Student: The target is large ribosomal subunit protein uL1: MLDASQTAEVRHHGKQHHRRHQRSLDKAPERAFVESIEFAFTIKDVDLKNPNNRIKEEIRLPSGRGKEIKVAMFASGEAAEKAKAGGIDVFAPEQIEEMGTNKGMGKKVANRYDFFLSEVPHMGLVGRWLGVILGPRGKMPRPFPVLDPAVVATGLRSTVVVKSGDKMTFHATFGTADQSVDDLTANAMEVYKRVMTRLERGPNNIRSLYIKTTMGPSVKVEVTA

The starting minibinder is: MSEEERRRRRAKDYARAFKYYLRMFSDPEEVLRELKELLKQHYSEEEFKVIEKYLNEEFRRSQ

The predicted pose of the binder on its target:
């Protein structure tokens, strides 16, 4: 099904494209620009007008995402101290109103972080003051218990979100060109498995599947029932 | 400000947060259920009932 050689081919093209781009542009560190590697799914015979059939999966990649994921938390007291100890940037509840009132500051914070966490008592304030900023960005803090912020953040740093919305074509990131072929293959297999679990007919719901980098060519994956 | 006004404002704040969740997730009923369970654990029954009222109104408005 998935073939390590297909993954290696896409990874090789992504690295080659990255090197040429870096050479012709600014001398920025290579670490600052690394192409993502992703699936491009096209599905068939699924009624996506029914929201229950839409795909939304949070998938923990066994080999990690290959890039730094920034997490912040709205917290006070013990939870704030635990988050800081786990390397999570913390904003006090008092700062929520300030960020909402100063839109420039609030937007900078919203753009800096990939994920937000919050203690439950602060979620209302976040909705009131930051909802207009975080909501459209899809970055509202997740509504679940955060007993150990560091553990939650570690999971998020290894997690990708795959969603179709109401479209028959969607993409799923599973790594970066700097990761080894074995790591990328393990990640790709996990993403594929999880998407297949969400499809009622499994592989028979796939019209086409490609592996691609952001700027490079795509490689077709042969999907067999 | 009175305690009732504080409870009402808090409930409206949670409803506003939930409004944005309606746009973020494909299954808003599941999100609403999970949010209610977390709030029940954090607030008294009396406080929760006020919050729940506003959450239910926001969900109904979105249908």
């Amino acid at each position: 099904m998935l073939d390590a050689s297909q993954t290696a081919e896409v990874r090789h093209h992504g690295k080659q494209h990255h090197r040429r781009h870096q050479r012709s542009l600014d001398k920025a560190p290579e670490r600052a620009f690394v192409e993502s590697i992703e699936f491009a799914f096209t599905i068939k015979d699924v009624d996506l007008k029914n929201p229950n059939n839409r795909i939304k999966e949070e998938i923990r990649l066994p080999s990690g995402r290959g890039k730094e994921i920034k997490v912040a938390m709205f917290a006070s007291g013990e939870a704030a101290e635990k988050a800081k100890a786990g390397g999570i940037d913390v904003f006090a509840p008092e700062q929520i109103e300030e960020m909402g009132t100063n839109k420039g500051m609030g937007k900078k914070v919203a753009n800096r972080y990939d994920f937000f966490l919050s203690e439950v008592p602060h979620m209302g304030l976040v909705g009131r003051w930051l909802g207009v900023i975080l909501g459209p960005r899809g970055k509202m803090p997740r509504p679940f218990p955060v007993l150990d912020p560091a553990v939650v953040a570690t999971g998020l740093r290894s997690t990708v979100v795959v969603k179709s919305g109401d479209k028959m074509t969607f993409h799923a990131t599973f790594g970066t060109a700097d990761q080894s072929v074995d790591d990328l293959t393990a990640n790709a297999m996990e993403v594929y498995k999880r998407v297949m679990t969400r499809l009622e007919r499994g592989p028979n719901n796939i019209r086409s599947l490609y592996i691609k980098t952001t700027m490079g060519p795509s490689v077709k994956v042969e999907v067999t029932a | 400000m009175s305690e009732e006004e504080r409870r009402r404002r808090r409930a409206k704040d949670y409803a506003r947060a939930f409004k944005y969740y309606l746009r973020m997730f494909s299954d808003p009923e599941e999100v609403l259920r999970e949010l209610k369970e977390l709030l029940k654990q954090h607030y008294s029954e009396e406080e929760f009932k006020v919050i729940e009222k506003y959450l239910n109104e926001e969900f109904r408005r979105s249908q």

How does it sit?

Tutor: Mainly on its first helix. Binder Arg9, Asp13 and Arg16 lie against target Arg128, while binder Tyr14, Tyr20 and Tyr21 hydrogen-bond to the target's backbone along a surface rich in glycine, methionine and proline. From the binder's second helix, Leu38 and His42 meet target Val120. All structures and binding outcomes here are computed predictions, not measurements.

Student: Where does A17E+L39N stand relative to the start, our reference?

Tutor: Behind it in predicted binding. Binder Ala17, in helix 1, grazes target Met123, Gly127 and Met140, and binder Leu39, in helix 2, grazes target Val120. The candidate has no reliable pose. Polar groups may suit these nonpolar surroundings poorly, but neither replacement can be singled out.

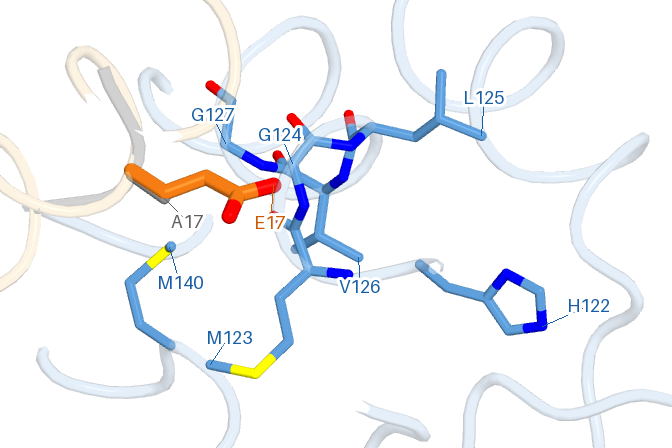
A17E is laid onto the earlier pose near target Met123, Gly127 and Met140, with the old side chain gray, the new orange and target residues blue. In every panel, a dashed line is a polar contact in that particular model; the text goes by what most predictions agree on, which may be fewer bonds.

Student: Should I expect R9Q+N56D to boost binding?

Tutor: Yes, a boost is predicted, and this becomes the reference. Binder Gln9 rests against target Arg128 as Arg9 does, but without the like charge. Binder Arg16 gains a hydrogen bond to that arginine's backbone, while binder Tyr20 loses target Val132. Reduced repulsion is a plausible cause, though N56D, in helix 3 with no steady contact, may contribute.

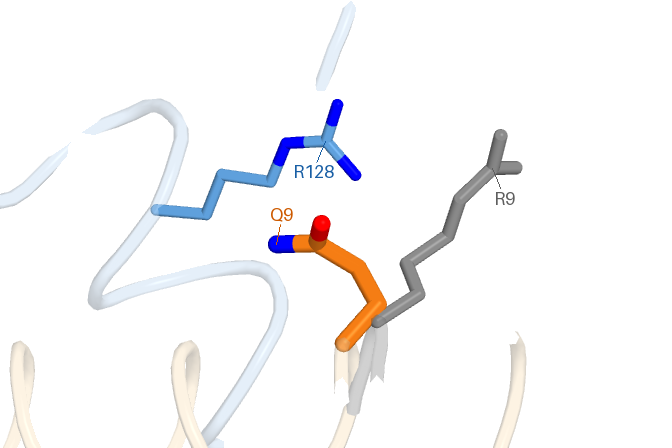
R9Q is shown beside target Arg128.

Student: Does Y21I reduce binding?

Tutor: Yes, predicted binding falls sharply. In helix 1, binder Tyr21 lies against target Met140 and Pro141 and hydrogen-bonds to the proline's backbone. Isoleucine is shorter and has no hydroxyl, which may be why the candidate cannot be placed confidently.

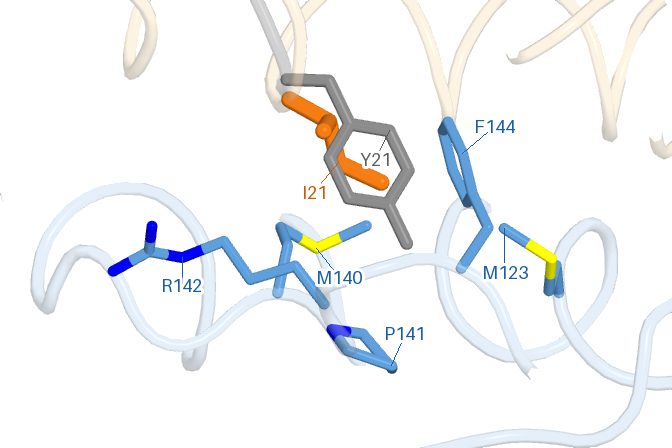
Y21I is laid onto the earlier pose near target Met140 and Pro141.

Student: Is the Y21R version a better binder than the reference?

Tutor: No, it is predicted to be far poorer, with no dependable pose. Arginine has length and hydrogen-bond donors, but brings charge to target Met140 and Pro141. Together, these two candidates suggest that the site prefers an uncharged aromatic ring.

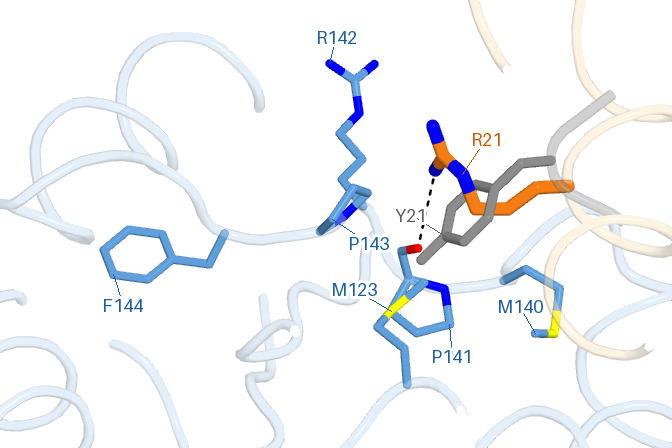
Y21R is shown with target Met140, Pro141 and Arg142.

Student: Would Y14L bind any differently?

Tutor: Yes, more strongly in the prediction, so it joins the reference. Binder Leu14, in helix 1, keeps tyrosine's contacts with target Met123 and Gly124 but gives up the hydrogen bond to target Val120. Binder Arg16 and Tyr21 lose their hydrogen bonds too, and binder Leu38 loses target Phe144. In exchange, binder Ala17 and Phe18 settle against target Met123, and binder Tyr21 reaches target Arg142. Closer nonpolar packing may outweigh the losses.

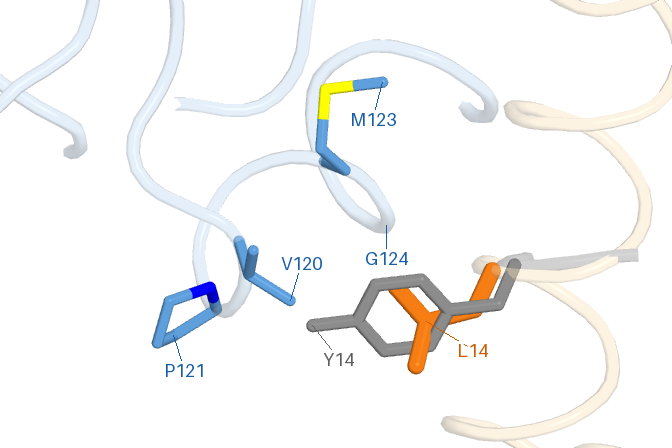
Y14L is shown with target Val120, Met123 and Gly124.

Student: Where does A17F stand against the reference?

Tutor: Far ahead in predicted binding, and it is carried forward. Binder Ala17 contacts only target Met123, whereas Phe17 also reaches target Val126, Gly127, Met140 and Pro141. The ring probably fills a hydrophobic hollow that alanine leaves empty, which also fits the decline of the earlier glutamate-bearing candidate. Binder His42 gains target Pro121, while binder Tyr21 loses target Pro141.

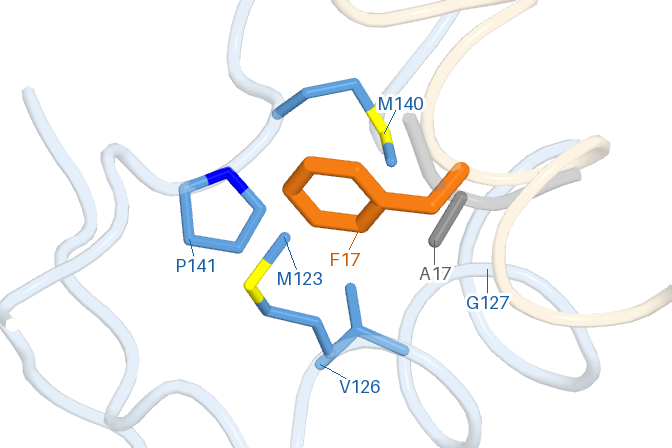
A17F is shown among target Met123, Val126, Gly127, Met140 and Pro141.

Student: Should I expect a boost from F25S?

Tutor: No, expect about the same binding, so the reference stays. Binder Phe25, in the loop after helix 1, only brushes target Lys56, Glu58 and Arg142, and serine only brushes target Asp148. The ring apparently adds little.

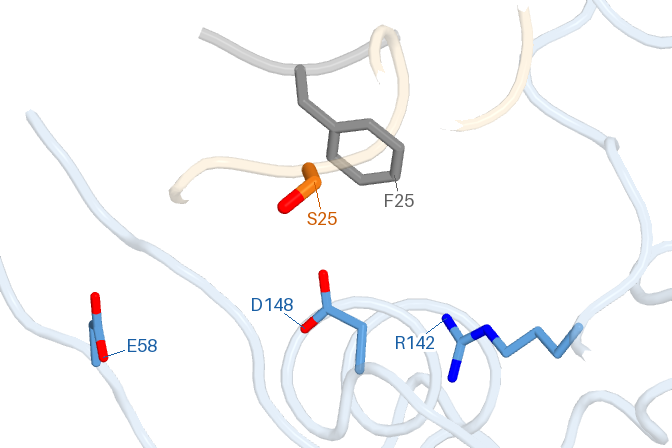
F25S is shown with target Glu58, Arg142 and Asp148.

Student: Does D13L+S26E reduce binding?

Tutor: Yes, a large reduction is predicted, and the pose becomes uncertain. In the reference, binder Asp13, in helix 1, meets target Gly124 and Arg128, and the binder's loop residue Ser26 meets target Lys56. Removing a negative charge beside arginine could be costly, but the two replacements' effects are not separated.

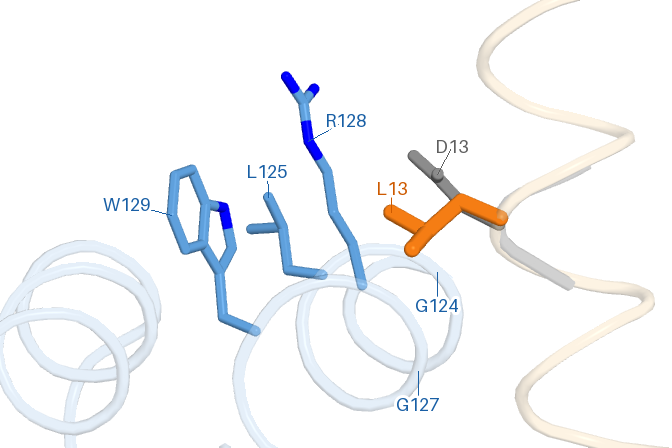
D13L is laid onto the earlier pose near target Gly124 and Arg128.

Student: Is D13T+F25E a better binder than the reference?

Tutor: No, it is modelled as much poorer, without a trustworthy pose. Again the aspartate beside target Arg128 is gone, and the new loop glutamate might be repelled by target Glu58. Either could matter.

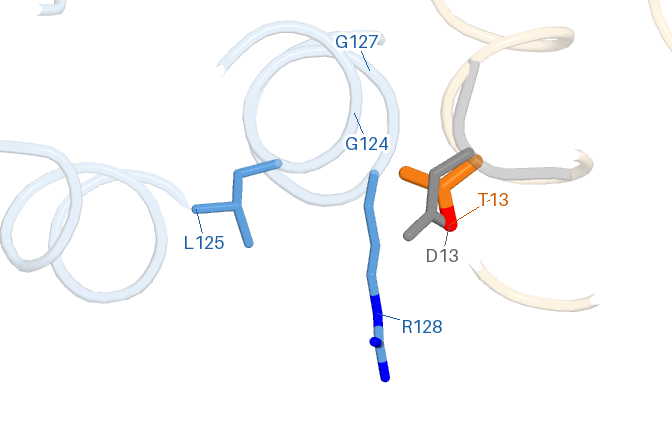
D13T is laid onto the earlier pose near target Gly124, Leu125 and Arg128.

Student: Would L22A+E52D change binding?

Tutor: Essentially no change is predicted, and neither replacement is kept. Binder positions 22, in helix 1, and 52, in helix 3, have no steady target contact before or after. Binder Phe17 gains target Pro143 and binder Tyr20 regains target Val132, without evident benefit.

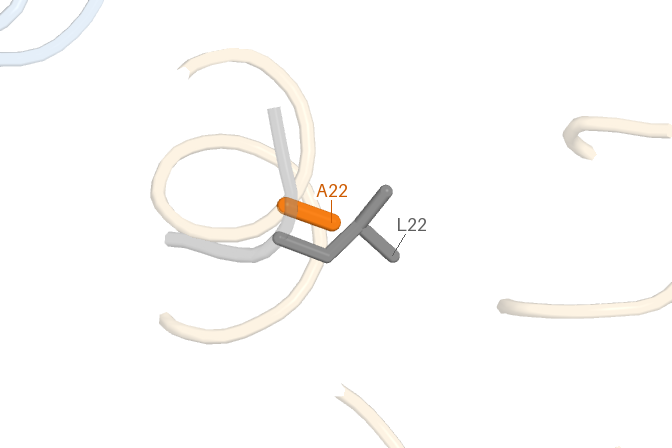
L22A is shown with no target residue close enough to draw.

Student: Where does K53E stand?

Tutor: Level with the reference in predicted binding, so it is not adopted. Neither side chain at binder position 53, in helix 3, makes lasting contact with the target, which probably explains why reversing the charge matters so little.

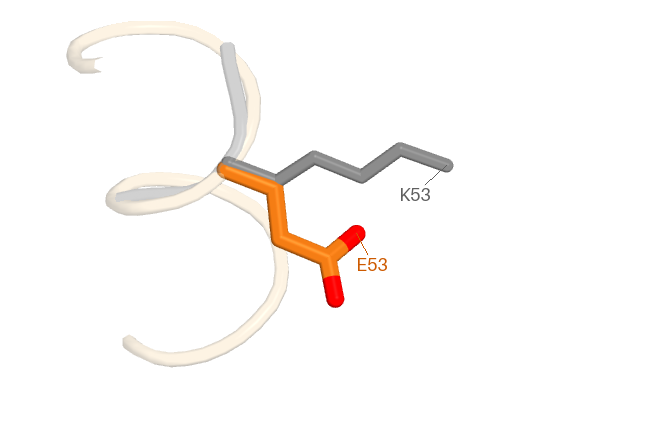
K53E is shown with no target residue nearby.

Student: Should I expect E30Q to boost binding?

Tutor: No, expect no real change, and the reference stands. This removes a charge from the binder's second helix, at a position where neither glutamate nor glutamine steadily engages the target.

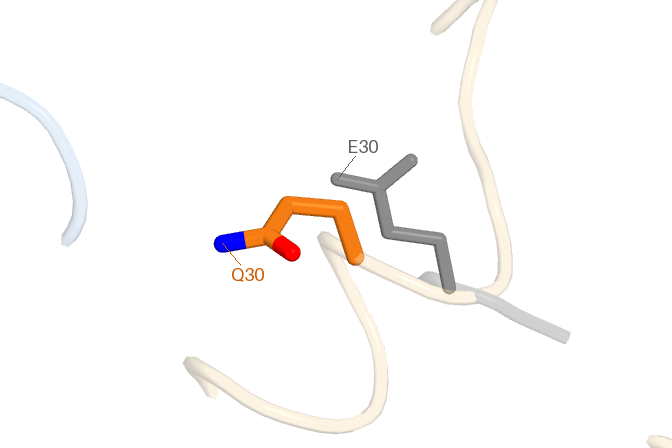
E30Q is shown with no target residue in drawing range.

Student: Does F25P reduce binding?

Tutor: Yes, a steep drop is predicted. Binder Pro25 grazes target Lys56, losing phenylalanine's faint contacts with target Glu58 and Arg142. Binder Tyr21 also loses target Arg142, while binder Tyr20 gains target Val132. These small shifts hardly explain the drop. Since serine is tolerated, proline's constrained backbone may distort the loop.

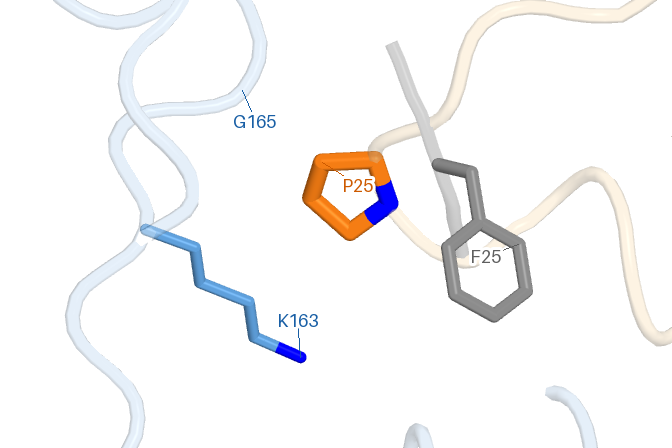
F25P is shown near target Lys163 and Gly165, with the old binder laid onto the new pose.

Student: Is the P28K+E30Q version a better binder?

Tutor: No, it is predicted to be on par, so the reference is unchanged. Both positions are in the binder's second helix and lack steady target contacts in either version. The added positive charge seems to matter little there.

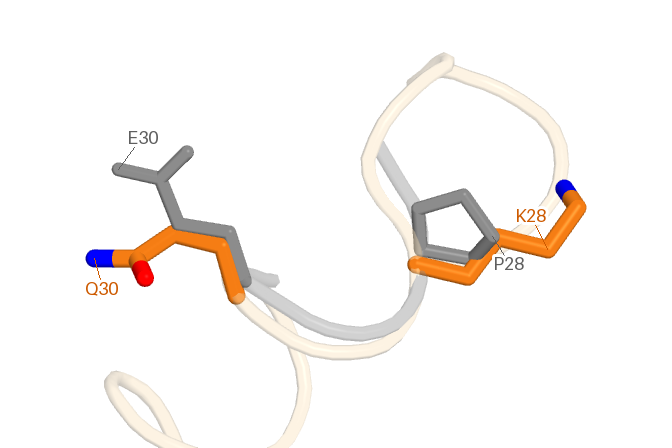
P28K+E30Q is shown with no target residue close by.

Student: Would D13T alone bind any differently?

Tutor: Yes, far more weakly in the prediction, with no reliable pose. Threonine is neutral and branched near the backbone, so it may lose aspartate's attraction to target Arg128, fit poorly against target Gly124, or weaken the binder's helix. It could account for the D13T+F25E decline by itself.

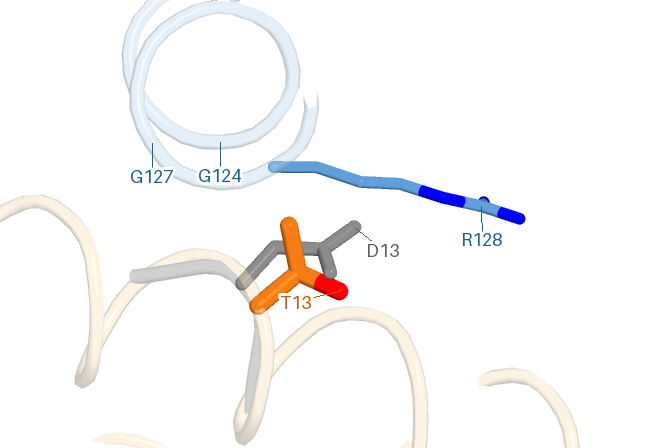
D13T is laid onto the earlier pose near target Gly124, Gly127 and Arg128.

Student: Which design comes out best overall?

Tutor: The one carrying R9Q+Y14L+A17F+N56D, which has a confidently modelled interface and far better predicted binding than the start: MSEEERRRQRAKDLARFFKYYLRMFSDPEEVLRELKELLKQHYSEEEFKVIEKYLDEEFRRSQ

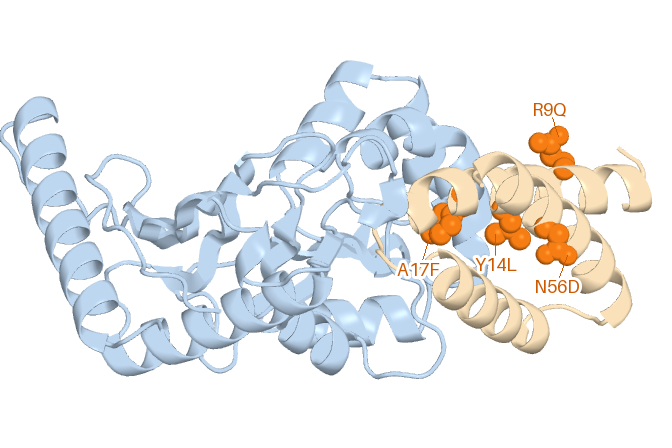
The final complex shows the target in pale blue and the binder in pale orange, with side chains that differ from the start as orange spheres.

Student: What does this target want from a binder?

Tutor: The predictions favor a nonpolar helix face over target Met123 and Met140, with a large aromatic side chain at binder position 17, leucine over tyrosine at 14, and tyrosine kept at 21. Beside target Arg128, they favor binder Asp13 and possibly a neutral residue at binder position 9. Binder Arg16, Tyr20, Met24, Ser26, Leu38 and His42 complete the interface, though none is varied alone.

They argue against isoleucine or arginine at binder position 21, giving up aspartate at 13, proline at 25, and perhaps polar residues at 17 or 39. Replacements away from the interface generally leave predicted binding about where it is.